Design review: a minibinder against the Actinomyces DUF4913 domain-containing protein

A proline in a loop just ahead of a helix marks one end of the binding site on the DUF4913 domain-containing protein from Actinomyces. From there the site runs across largely nonpolar helical surface to a patch of acidic side chains. Nothing here has been tested at the bench: structures and effects on binding all come from computation.

Target sequence: MSGKQQDPPPLQFPTLETFVSGLIAVIYELPTDRSQTITWCPKWWLHDGAVFRLTALWQAWENMHVNEGPQAAAKWLTFYADPIMDRLLRQDGPFASCTSDRGHEPERPHQDAKLPCTPPPEGLFTPREL

Starting binder, 69 residues: QAWRRSKKGLELMVNIQDRDVEEAGRKGELSPEAVRALKELIAAFKRGEITIDVILEINRAITRLYDAR

Predicted complex (target, then binder):
Amino acid sequence: MSGKQQDPPPLQFPTLETFVSGLIAVIYELPTDRSQTITWCPKWWLHDGAVFRLTALWQAWENMHVNEGPQAAAKWLTFYADPIMDRLLRQDGPFASCTSDRGHEPERPHQDAKLPCTPPPEGLFTPREL
Amino acid sequence: QAWRRSKKGLELMVNIQDRDVEEAGRKGELSPEAVRALKELIAAFKRGEITIDVILEINRAITRLYDAR
Repeated sequence: MSGKQQDPPPLQFPTLETFVSGLIAVIYELPTDRSQTITWCPKWWLHDGAVFRLTALWQAWENMHVNEGPQAAAKWLTFYADPIMDRLLRQDGPFASCTSDRGHEPERPHQDAKLPCTPPPEGLFTPREL
Repeated sequence: QAWRRSKKGLELMVNIQDRDVEEAGRKGELSPEAVRALKELIAAFKRGEITIDVILEINRAITRLYDAR
């Protein structure tokens, strides 16, 4: 149904940065007495693994608020944000080299920064709309 | 889990639910009685009378009201 506004609704958070600073960073606290069991980076945008996960949360937030009405906030929080943040803040997550206190530490050069891939046979996959 | 949900974060999420409940009432998706009941639950939270589970209780109440429509 498209009857909620005359114009298309604007995004609640117009950029990923406004979403992270305005919602994610407000919702979650890092306990000071347990700072060594979790990780965070103040320059989170330098970490591809974090950006991909936070973008997924942002897109889910914007989509669910348009399409799921007043249930959206609780569903998003408990089924998507909490599990993803659990993974993002792990000691072995994308912020592993960083601390909230010292800030971003350059990652050491990885021998294999990405998962290796062998090209599939020609024609096995055809382009589709995303 | 090692992180904690902040009190300010709970307040933000409840305020978003409050706005969404008002919008649903305006669209006719929730009755005026349902909106009033949900707004009272939200007000009790803001007065400090309700526990940390209020977001889920508001959502459970919304779900039941939608299923009963």

In the starting model, the binder's N-terminal loop follows target residues V26 to E29 and reaches over to D82 and D86. Binder helix 1 crosses the target's V26, I27, W61 and H65, while binder helix 3 lies against the proline, P70, and nearby target residues Q71 and A74. Each round makes one substitution in the working design, meaning the best variant so far, and is judged against it.

Round 1. I62→D replaces an isoleucine in binder helix 3 that rests against target P70 and Q71. Relative to the working design, predicted binding deteriorates sharply. The variant cannot be placed reliably on the target, so its contacts are unknown. A carboxylate probably pays heavily for shedding water beside a nonpolar proline ring. I62 stays.

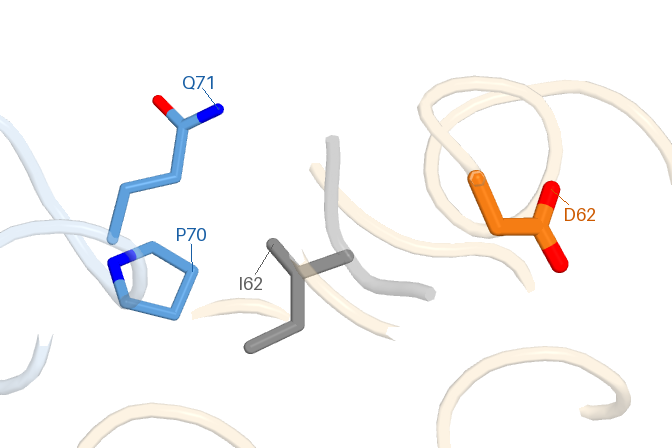
I62→D laid onto the earlier pose, with the old side chain gray, the new one orange, and target P70 and Q71 blue. These views use one predicted model apiece and draw its polar contacts as dashes; only those that persist from model to model count as bonds in the text.

Round 2. A2→S adds a hydroxyl to an alanine in the binder's N-terminal loop that touches target I38. Binding to the target rises, according to the model. Serine touches the same I38 and shows no new hydrogen bond, so the contacts leave the gain unexplained. S2 enters the working design.

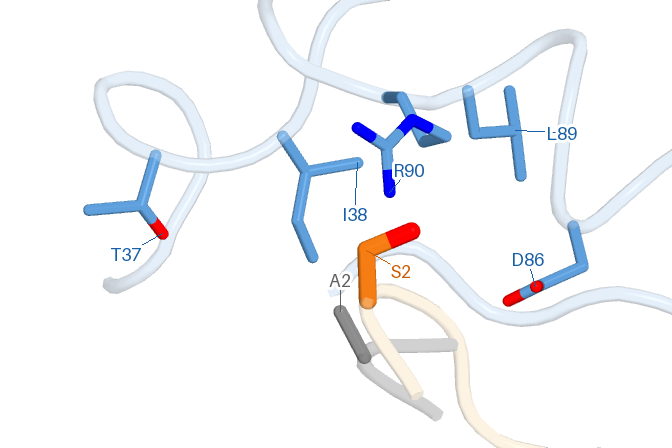
A2→S beside target T37, I38, D86, L89 and R90.

Round 3. Y66→N puts a small amide in place of the helix 3 tyrosine that lies on target P70. Swapped into the working design, it severely impairs modelled binding, and no dependable arrangement of the complex emerges. Aromatic rings stack well on proline, and asparagine likely offers too little surface to do that job. Y66 is kept.

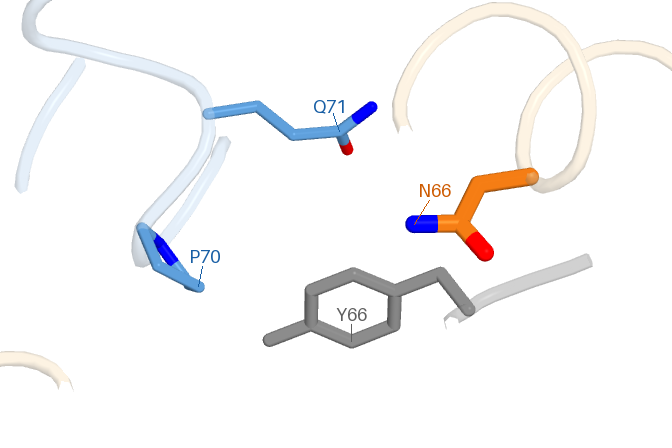
Y66→N laid onto the earlier pose, with target P70 and Q71.

Round 4. R5→E reverses the charge of a binder loop arginine that contacts target L77 and forms a salt bridge with target D82. The substitution leaves a far weaker binder in the prediction, with no well-defined position on the target. The likely cause is repulsion between glutamate and D82 where there had been attraction. The variant is set aside.

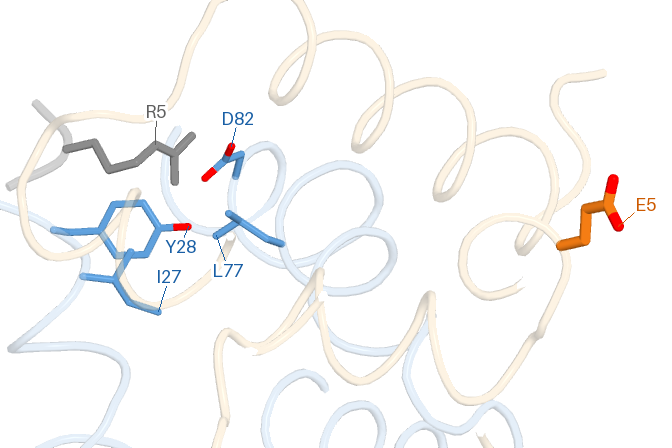
R5→E laid onto the earlier pose, among target I27, Y28, L77 and D82.

Round 5. R5→L exchanges the same arginine, with its contacts to target L77 and D82, for a branched hydrocarbon. Following this change, the binder is expected to bind much more weakly, and its placement is uncertain. Leucine could suit L77 but has no polar group for D82, which suggests that nonpolar contact alone is not enough here. The working design is unchanged.

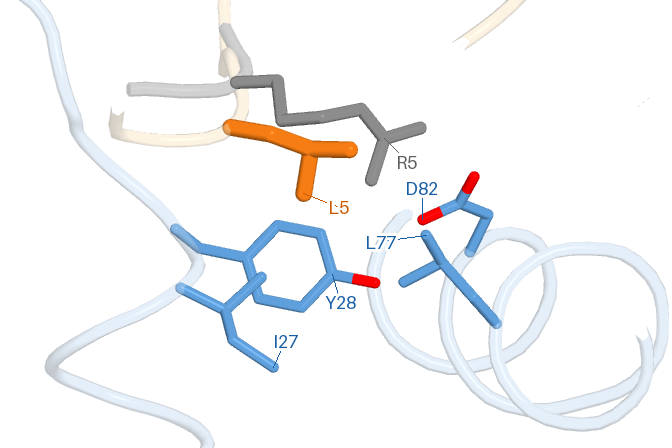
R5→L with target I27, Y28, L77 and D82.

Round 6. Y66→L trades the binder's ring over target P70 for an aliphatic side chain. Computed binding deteriorates greatly against the working design, and the model yields no trustworthy complex. Leucine is hydrophobic but neither flat nor as long as tyrosine, so shape and reach appear to matter at the proline. The tyrosine remains.

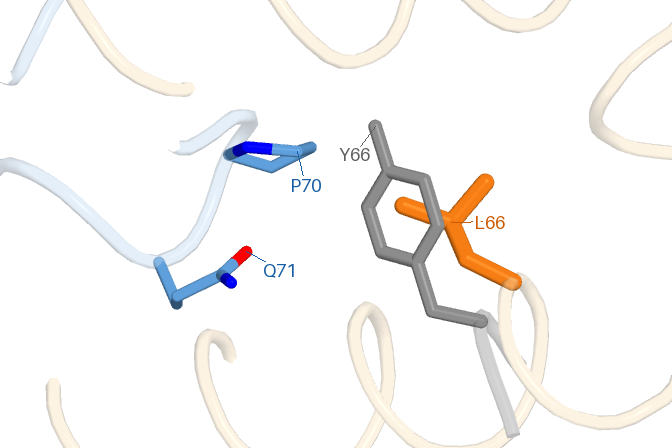
Y66→L next to target P70 and Q71.

Round 7. N59→V alters a helix 3 asparagine that, in the working design, sits against target Q71 and A74. Binding drops steeply, per the model, leaving no reliable contacts to inspect. Valine branches close to the backbone and may crowd this spot or strain the helix, though the loss of the polar amide could also be responsible. N59 is retained.

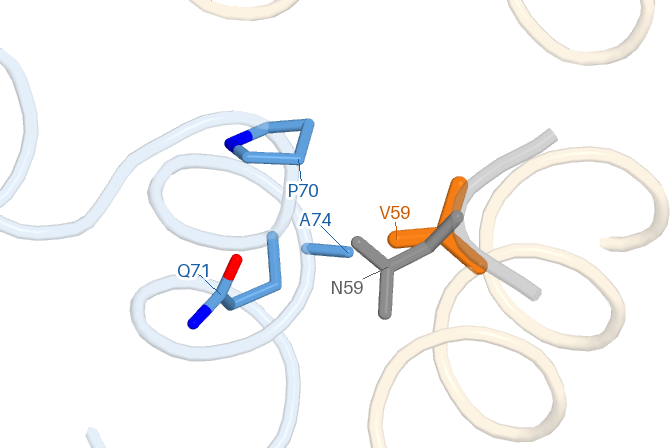
N59→V facing target P70, Q71 and A74.

Round 8. T63→S removes a methyl group from the helix 3 threonine that hydrogen-bonds to target Q71. The change badly impairs predicted binding, and the binder finds no convincing position. Serine still has a hydroxyl, so the known contact does not explain so large a loss. Perhaps the methyl helps orient that hydroxyl toward Q71. T63 stays.

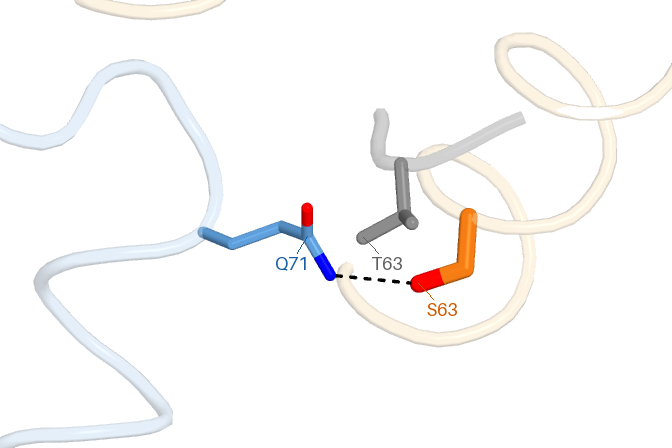
T63→S alongside target Q71.

Round 9. R5→Y installs a phenol where the binder's arginine meets target L77 and pairs with target D82. This makes it a much stronger binder in the model. Y5 lies against target I27, Y28, L77 and D82 and hydrogen-bonds to D82, while neighbouring binder R4 gains a salt bridge to target E29. Tyrosine seems to cover more of the nonpolar surface while still donating a hydrogen bond to the aspartate, which neither charged glutamate nor leucine can do. Y5 joins S2 in the working design.

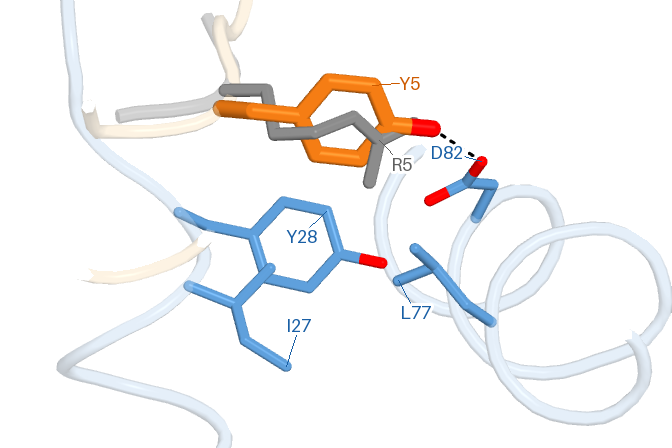
R5→Y amid target I27, Y28, L77 and D82.

Round 10. S2→R lengthens and charges a binder loop residue that now only grazes target P31, T37 and I38. Afterward, the binder is predicted to bind about as strongly as before. Arginine skims the same residues and finds no acidic partner, so its extra length probably goes unused. S2 is carried forward.

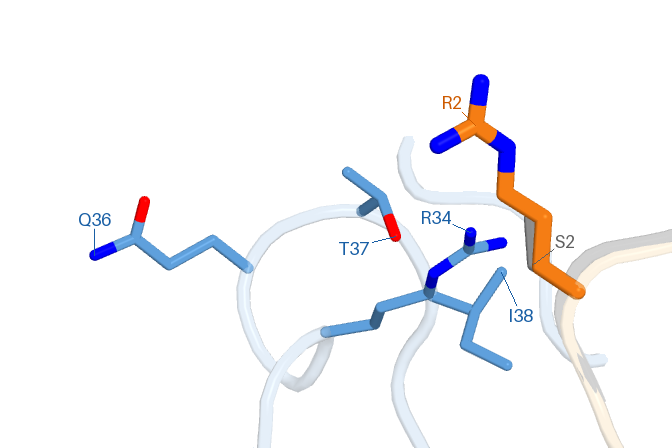
S2→R near target R34, Q36, T37 and I38.

Round 11. K8→E flips the charge of a helix 1 lysine that leans on target V26. Modelled binding persists essentially unchanged. Glutamate also leans on V26, suggesting that this contact uses the hydrocarbon stem common to both side chains. Binder M13 loses touch with target W61 at no evident cost. The working design keeps K8.

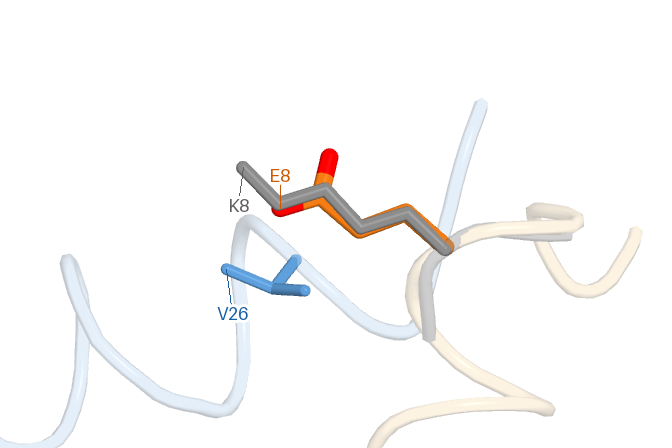
K8→E beside target V26.

Round 12. Y66→F takes the hydroxyl off the binder tyrosine that covers target P70. Binding holds roughly steady in the calculation. Phenylalanine covers P70 too, and taken with the asparagine and leucine variants, this points to the aromatic ring as the useful part. With no clear gain, Y66 stays.

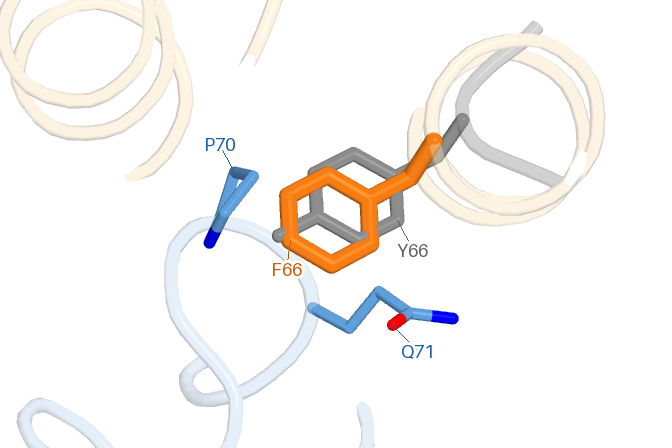
Y66→F with target P70 and Q71.

Round 13. W3→F shrinks a binder loop tryptophan that nestles among target Y28, D82, D86 and L89 and hydrogen-bonds to D86. Placed in the working design, it heavily impairs computed binding. Phenylalanine keeps those neighbours and adds target M85, but the hydrogen bond is gone. Elsewhere, binder L12 gains contact with target L23, binder M13 leaves target W61, and binder R19 loses a hydrogen bond to target Q12. The missing indole NH is a plausible cause, since a phenyl ring has no donor for D86, although the distant shifts may contribute. W3 is kept.

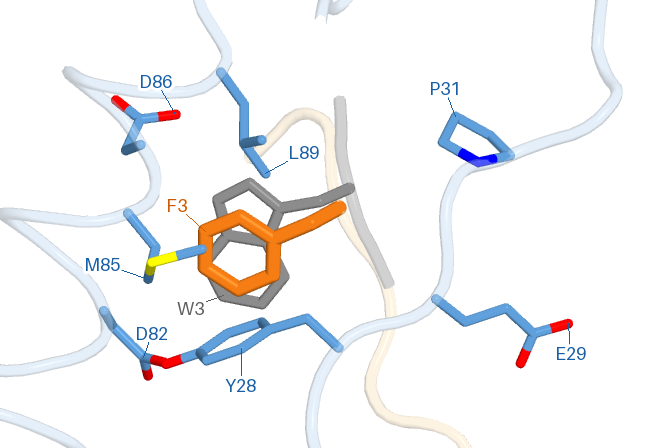
W3→F among target Y28, D82, M85, D86 and L89.

Round 14. Y66→R sets a long, flexible cation where the binder's ring meets target P70. The result is a weaker predicted binder. R66 only brushes target Q71 and no longer covers P70. Binder N59 gains hydrogen bonding to Q71 and binder L12 reaches target L23, but binder M13, R19 and D20 lose their respective links to target W61, Q12 and H65. Without an aromatic ring on the proline, the binder appears to settle differently across the site. The substitution is dropped.

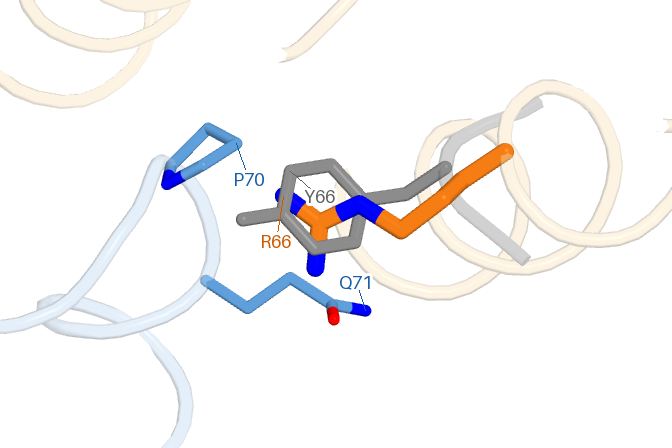
Y66→R with target P70 and Q71, the old binder laid onto the new pose.

Round 15. R4→K changes a binder loop arginine that engages target E29 through a backbone hydrogen bond, close contact and a salt bridge. Following the swap, expected binding is about as strong as before. Lysine reproduces all of these interactions, so either positive side chain seems able to serve E29. R4 remains.

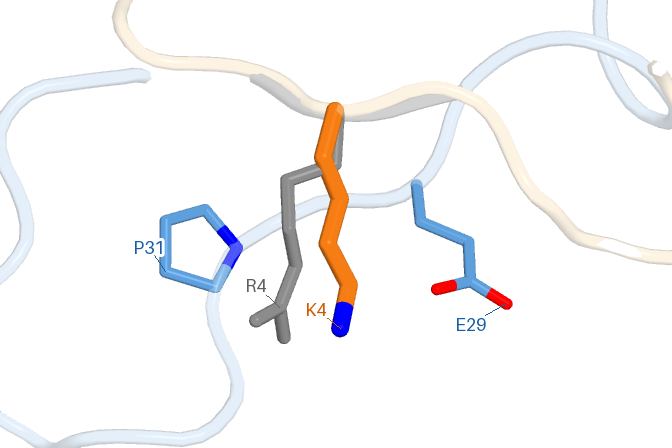
R4→K by target E29 and P31.

Round 16. L12→Q brings a polar amide to a helix 1 position where leucine touches target V26. Relative to the working design, predicted binding is about level. The binder's new glutamine gives up V26 and hydrogen-bonds to the backbone of target G22, so one interaction may offset the other. L12 is retained.

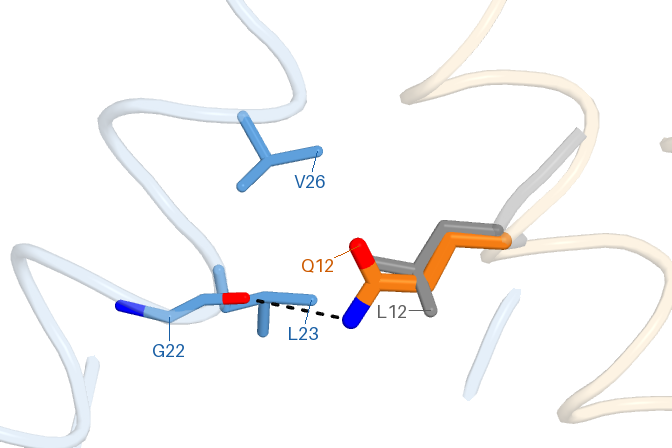
L12→Q near target G22, L23 and V26.

The best design overall is the one from round 9, which carries A2→S/R5→Y. It is predicted to bind far better than the starting binder, and its interface is modelled with confidence.

Final sequence: QSWRYSKKGLELMVNIQDRDVEEAGRKGELSPEAVRALKELIAAFKRGEITIDVILEINRAITRLYDAR

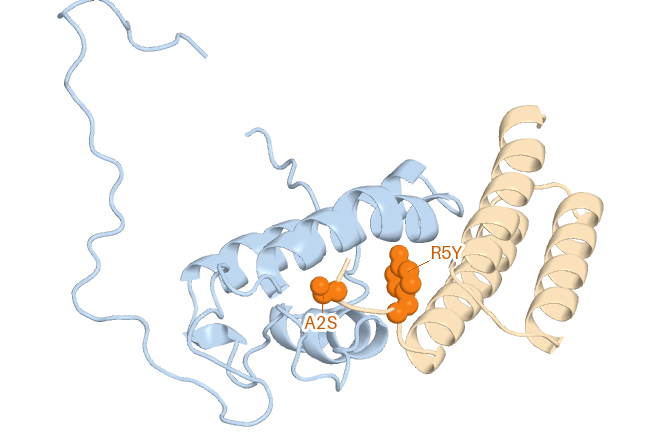
The final complex, with the target pale blue, the binder pale orange, and the substituted S2 and Y5 side chains as orange spheres.

At the acidic end of the site, the predictions favor aromatic side chains that also donate a hydrogen bond: binder W3 for target D86, and binder Y5 for target D82 and the surface formed by I27, Y28 and L77. They disfavor phenylalanine at position 3 and leucine or glutamate at position 5, where arginine is intermediate. Binder position 4 pairs with target E29 as either arginine or lysine. At position 2, serine ranks above alanine for no visible reason, and arginine does about as well as serine.

Around target P70, Q71 and A74, the predictions favor tyrosine or phenylalanine at binder position 66, and disfavor arginine and especially asparagine or leucine. They also favor keeping nonpolar I62, the amide of N59 and the hydrogen-bonding T63 over aspartate, valine and serine respectively, though each position has only that one comparison, made before Y5 is in place. Binder positions 8 and 12 accept glutamate and glutamine respectively with little modelled change, so they offer room for variation while the loop aromatics and the face of helix 3 are held fixed.